A helical minibinder against a CGNR zinc finger protein

The surface this binder covers, on a CGNR zinc finger domain-containing protein from Actinomycetes, is made of helices and neighbouring loops. It combines a hydrophobic patch, several arginines and a cysteine-bearing loop with exposed backbone. All structures and binding effects described here are computed and would need confirming by experiment.

The target sequence is MDMVVGEPLAIDLINTVTSEGDLTTSAEMFQRWLTAEEGRLTRPDVPDLAAIRTLRGHVATAVASARRGAEPHAEALDALNSAMRAAPAYRSLAWDGGALTTSTRRVGDENARLLAELAEAACELLTNPSVTGIRSCEGPDCVLIFLPAHPRRRWCSPNLCGNRVRVSRYYQRHKES

The starting binder, 67 residues long, is SSEAAELEAEIRMLQQRKQMAEAERKEAAKKSGSSKSAAKRASKLATMIVLLALKIDKLLDQLEDLQ

Predicted starting complex, target first:
């Protein structure tokens, strides 16, 4: 099963739900998604898939409101804040082969850290003025969302869903096969 | 138009389904610490709620494009 990544991380998280399935129903598929986001996310040995699905629901709800300029429900905001509070970030300073470096670390177990990282990504998207530019893919039966770099972009994948829309419009006028 | 009316009706239907799923998920979540079947149902409903929300938004985009 191919997955669509390359949007802002919170959008990529929402896009783990498709009309064909949910990447979080299998630890193997979810680990592949974490790999596709490489270097960005904590990778728990045993992902808490139920907690991830719960957080994804709050992210999706908040984004649905924010993309239309509406106030998100307090429950979604509370869930995001609680996830971040459960695994607070701090700066760590180190000497690294001839130079001082800084990195961001989090307290908490691997699953708490992953949830906090995803919640923080949601905060970055929700507070970005471009959030009102998020669109739904126009491909038939596609539920993916994306943040277009160009106002004419109408599909999650121009080479796939773009072609599917052109073919579907033809068959909708001639609904016989 | 007839297209707009059909989209509006479908949006209302999906919104009702989403509201019902949200209420059921909250009830199942209350029991999830003591019931594996309640935990599984809460998790399945969480996925369904996201899918319903995405379908609603897609129809809202289509409705706006007609206007």
């Amino acid at each position: 099963m191919d997955m669509v990544v390359g949007e802002p991380l919170a959008i990529d998280l929402i896009n783990t739900v498709t009309s064909e399935g949910d990447l979080t129903t299998s630890a193997e598929m979810f680990q592949r998604w974490l790999t596709a986001e490489e270097g960005r996310l904590t990778r728990p040995d045993v992902p808490d898939l139920a907690a991830i699905r719960t957080l994804r629901g709050h992210v999706a709800t908040a984004v649905a409101s924010a993309r239309r300029g509406a106030e998100p429900h307090a429950e979604a905001l509370d869930a995001l804040n609680s996830a971040m509070r459960a695994a607070p970030a701090y700066r760590s300073l180190a000497w690294d082969g001839g130079a001082l470096t800084t990195s961001t670390r989090r307290v908490g177990d691997e699953n708490a850290r992953l949830l906090a990282e995803l919640a923080e990504a949601a905060c970055e998207l929700l507070t970005n003025p471009s959030v009102t530019g998020i669109r739904s893919c126009e491909g038939p039966d596609c539920v993916l969302i994306f943040l277009p770099a160009h106002p004419r972009r109408r599909w999650c994948s121009p080479n796939l869903c773009g072609n599917r829309v052109r073919v579907s419009r033809y068959y909708q006028r001639h609904k016989e096969s | 138009s007839s297209e707009a009316a059909e989209l509006e009706a479908e949006i209302r239907m999906l919104q009702q389904r989403k509201q019902m799923a949200e209420a059921e998920r909250k009830e199942a979540a209350k029991k999830s610490g003591s019931s594996k079947s309640a935990a599984k149902r809460a998790s399945k409903l969480a996925t369904m709620i996201v899918l319903l929300a995405l379908k609603i938004d897609k129809l809202l985009d289509q409705l706006e494009d007609l206007q």

The binder engages mainly through its second helix. Each variant is made from the best design so far and compared with it.

With V50T+L51I+L60E, the binder is predicted to grip the target far worse, and no reliable pose emerges. Binder V50 and L51 originally flank target V17, while L60 rests on target R68. A polar threonine may suit the hydrophobic patch poorly, though the three effects cannot be separated.

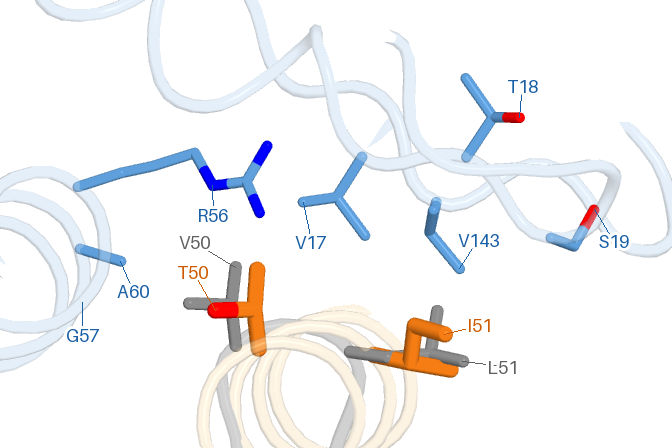
L51I and V50T, laid onto the earlier pose near target V17, A60 and V143, with old side chains gray, new ones orange and target residues blue. These views use one predicted model apiece and draw its polar contacts as dashes; the text counts only contacts that most of the models share.

The binder is next changed by V50W+L51F+D61Y. A large impairment is predicted, with no dependable placement. Tryptophan may crowd the space at target V17 and A60, and tyrosine cannot reproduce the salt bridges from binder D61 to target R67 and R68.

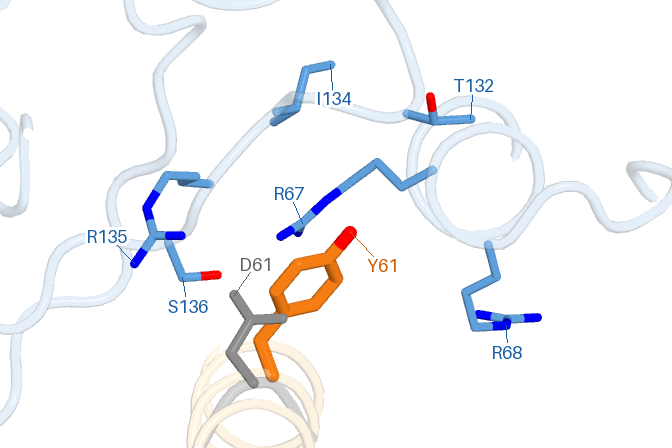
D61Y with target R67, R68, R135 and S136.

If L51F+K58N is introduced, the computed verdict is severe impairment, and the pose is uncertain. Binder K58 ordinarily hydrogen-bonds to the backbone of target C137, G139 and C142. Asparagine is probably too short to do so, although the phenylalanine may also contribute.

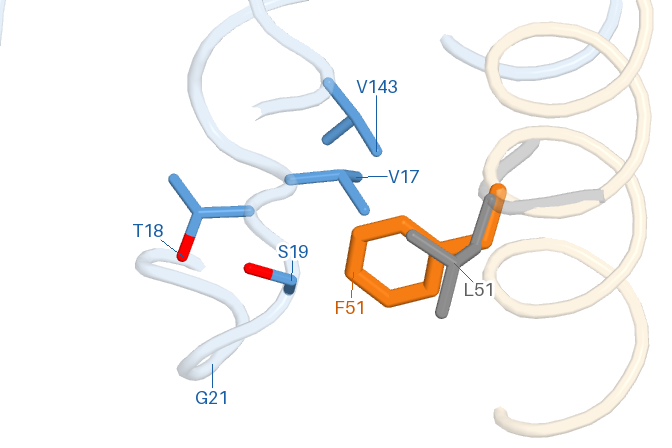
L51F, laid onto the earlier pose near target V17, T18 and V143.

Given L54N+L60I+E64Y, the model expects greatly diminished binding and offers no trustworthy pose. Binder L54 lies against target I14 and V143, where a polar amide is plausibly costly. The other two substitutions alter residues beside target R68.

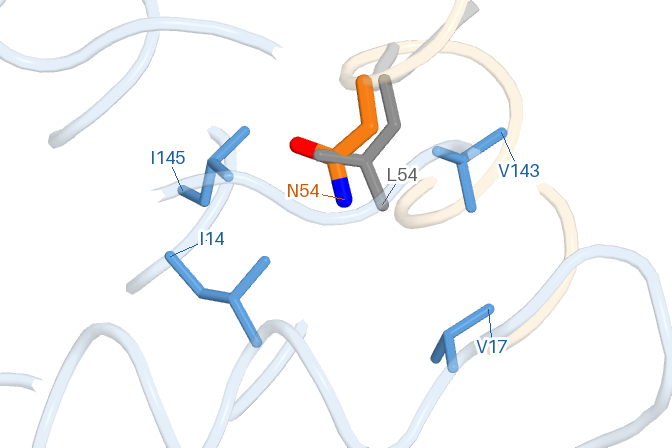
L54N, laid onto the earlier pose among target I14, V17, V143 and I145.

Should S43Q+D57S be adopted, the target is predicted to be held more tightly. Binder Q43 keeps the hydrogen bond to target R53 and also reaches target A50 and T54. S57 gives up the salt bridges to target R67 and R68 but retains a backbone hydrogen bond to R68, which gains a salt bridge from binder E64. Glutamine's longer reach may help, and charge at position 57 appears dispensable. Both substitutions are carried forward.

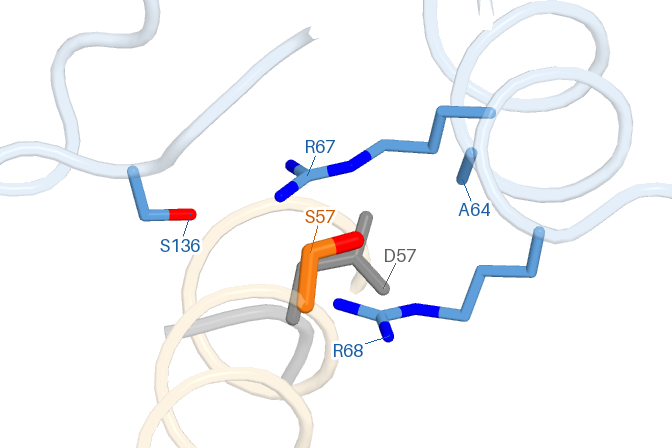
D57S with target A64, R67, R68 and S136.

With L54I+S57N+D61N, the modelled grip is far worse and the binder's position unresolved. Neutralizing binder D61 forfeits its charge pairing with target R67 and R68, and isoleucine may fit differently from leucine against target I14, V143 and I145.

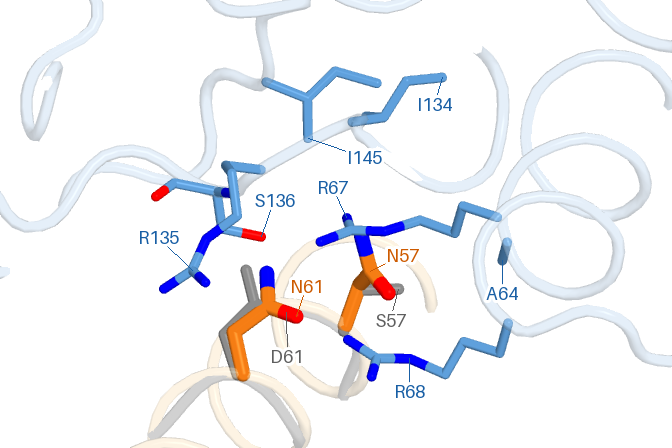
D61N and S57N, laid onto the earlier pose near target R67, R68 and S136.

The substitutions K26N+Q43E follow, and the prediction is impairment. Binder E43 forms a salt bridge with target R53 but loses the contacts with target A50 and T54. Meanwhile, binder positions 25 and 26 both lose their salt bridges to target E75, losses that the new pairing apparently does not offset.

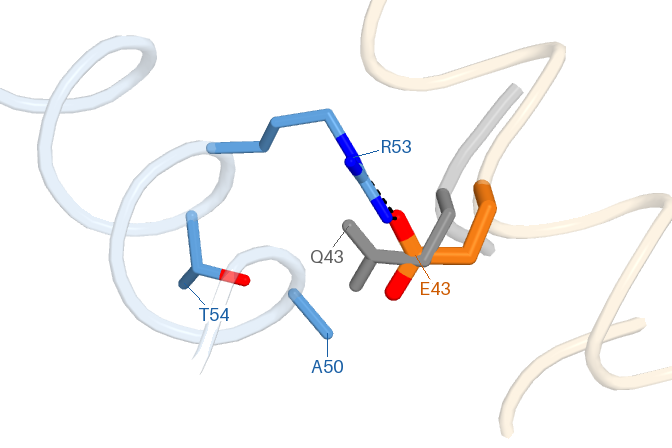
Q43E with target A50, R53 and T54.

If K18D+S57W+K58W is introduced, the predicted verdict is a large impairment, without a credible pose. Binder K18 only grazes target T61, so the likelier causes are two bulky rings in the interface and the loss of the K58 amine that bonds to the target's cysteine loop.

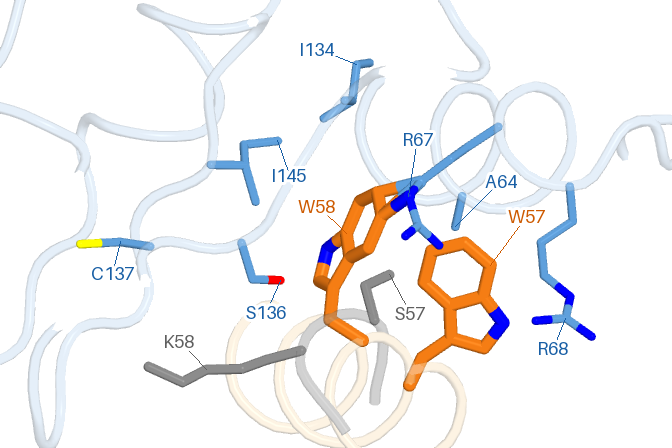
K58W and S57W with target R67, R68, S136 and C137.

Given K18N+V50A+L60N, binding is expected to be much diminished, and the complex is poorly defined. Alanine at binder position 50 may leave a gap over target V17 and A60, while asparagine offers target R68 less surface than leucine does.

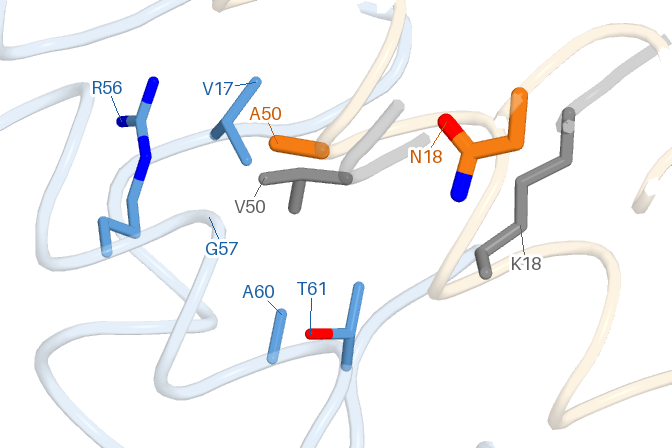
V50A and K18N with target V17, A60 and T61.

Should E22D+S57N+K58R be adopted, the target is predicted to be held about equally tightly. Binder R58 preserves the backbone bonds to target G139 and C142, though not C137, suggesting that another long cation can serve. N57 adds hydrogen bonds to target A64 and R68, but D22 of the binder sits near the like charge of target E75. Gains and losses may cancel, and the variant is not kept.

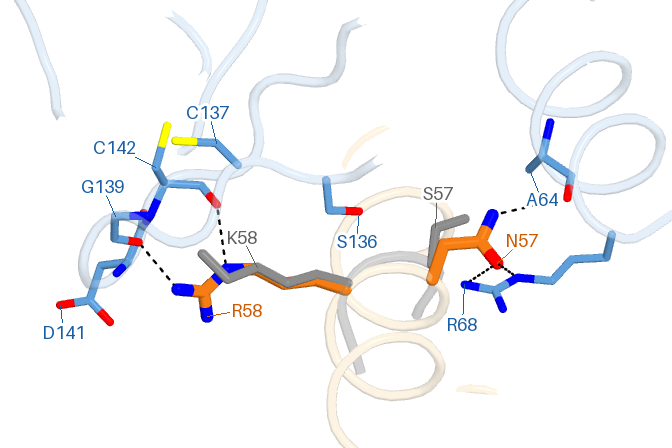
K58R and S57N with target A64, R68, C137, G139 and C142.

With A46G+K58S+L60N, the predicted grip is far worse. Binder S58 only brushes target S136 and makes none of lysine's bonds to the loop backbone, whereas N60 still lies against target R68. This points to position 58, although G46 loses a faint contact with target R53 and may also destabilize the helix.

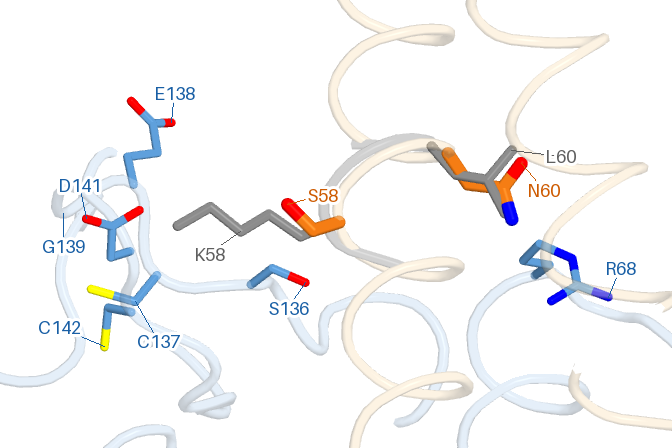
K58S and L60N with target R68, S136, C137, G139 and C142.

The binder is then changed by M48Q+L51Y+L60Q, and the computed result is enhancement. Binder Y51 spans target V17, S19 and V143, where leucine touched V17 and T18. Q60 adds a hydrogen bond to target R68, and binder T47 and L54 settle against target V17. Position 48 makes no lasting contact before or after. Broader coverage of the patch may explain the gain, and all three substitutions are retained.

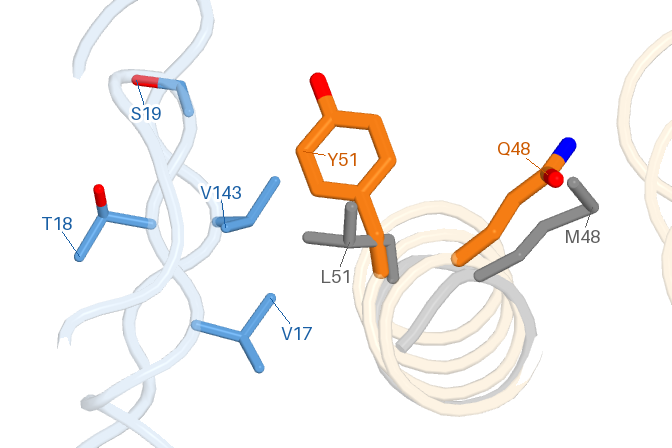
L51Y and M48Q with target V17, T18, S19 and V143.

If Q43K+Y51L+Q60W is introduced, the predicted verdict is essentially no change. Binder L51 still covers target V17 and V143, W60 lies on target R68 without the hydrogen bond, and K43 trades its bond to target R53 for one to the backbone of target T25. These positions seem to admit alternatives, but the best design so far stands.

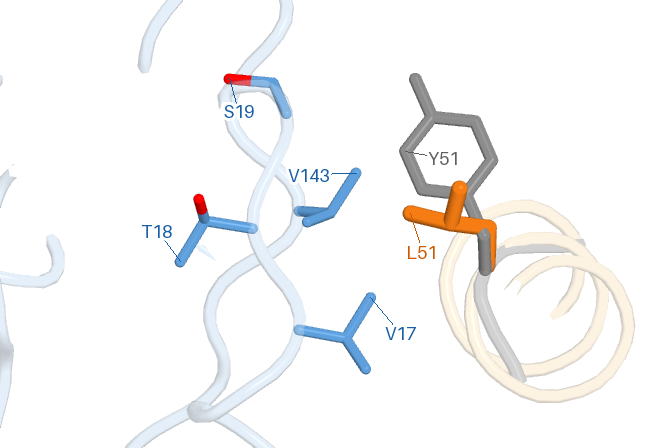
Y51L with target V17, T18, S19 and V143.

Given Q43Y+Y51K+K58Y, the model expects diminished binding. Binder Y43 gains contacts with target D22 and T25, but K51 touches only target V17, and Y58 rests on target S136 without bonding to the loop backbone. The losses at positions 51 and 58 probably outweigh the gain.

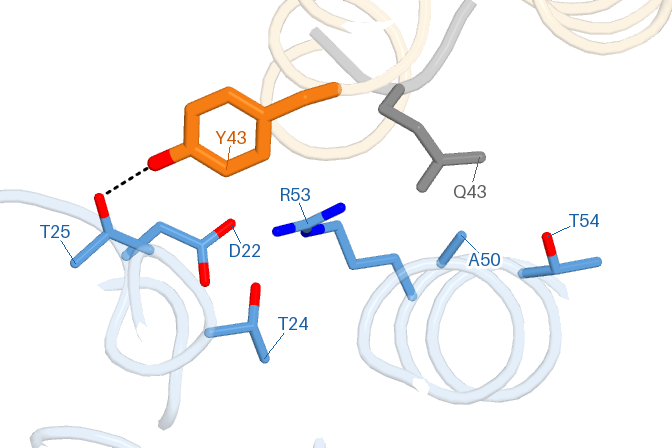
Q43Y with target D22, T25 and R53.

Should S2E+E8R+A53I be adopted, the target is predicted to be held more tightly. Binder I53 reaches target A60 and T61, with which alanine had no stable contact, and binder K58 adds a backbone hydrogen bond to target S136. Positions 2 and 8 stay clear of the target, so an extended hydrophobic contact is the likeliest explanation, though it is not tested alone. All three are carried forward.

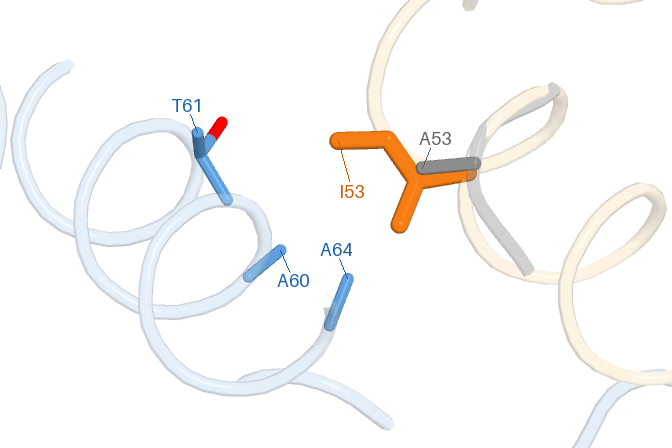
A53I with target A60, T61 and A64.

With V50K+I53Q+Q60E, the binder is predicted to grip far worse, and no convincing pose remains. Binder V50 and I53 both cover target A60, so charged and polar replacements probably disrupt the hydrophobic contact. Glutamate at position 60 might be expected to pair with target R68, but it does not rescue the variant.

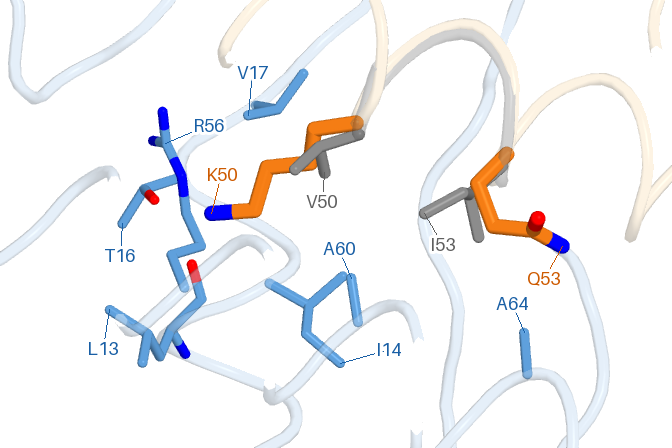
V50K and I53Q, laid onto the earlier pose near target V17, R56 and A60.

The best design overall carries S2E+E8R+S43Q+M48Q+L51Y+A53I+D57S+L60Q. Its predicted binding is far better than that of the start, and its interface is modelled with confidence.

Its sequence is SEEAAELRAEIRMLQQRKQMAEAERKEAAKKSGSSKSAAKRAQKLATQIVYLILKISKLQDQLEDLQ

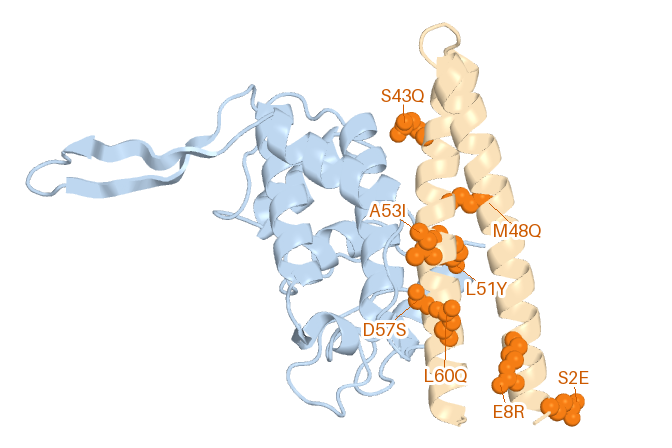
The final complex, with the target pale blue, the binder pale orange and side chains that differ from the start as orange spheres.

The predictions favor a hydrophobic centre, with binder V50, I53, L54 and tyrosine or leucine at position 51 covering target I14, V17, A60, V143 and I145. They also favor a long cation at binder position 58 for the backbone of the cysteine loop, and aspartate at 61 for target R67, R68 and R135. Around these, binder Q43 and T47 hydrogen-bond to target R53, D22 and R56, binder S57, Q60 and E64 engage target R68, and binder K26 pairs with target E75. Positions 43, 57 and 60 allow some variety.

The changes to avoid are polar or differently sized residues at binder position 50, departures from leucine at 54, short or aromatic residues at 58, and loss of the charge at 61. Each appears only in variants predicted to bind worse, though always alongside other substitutions, so its individual cost remains an inference.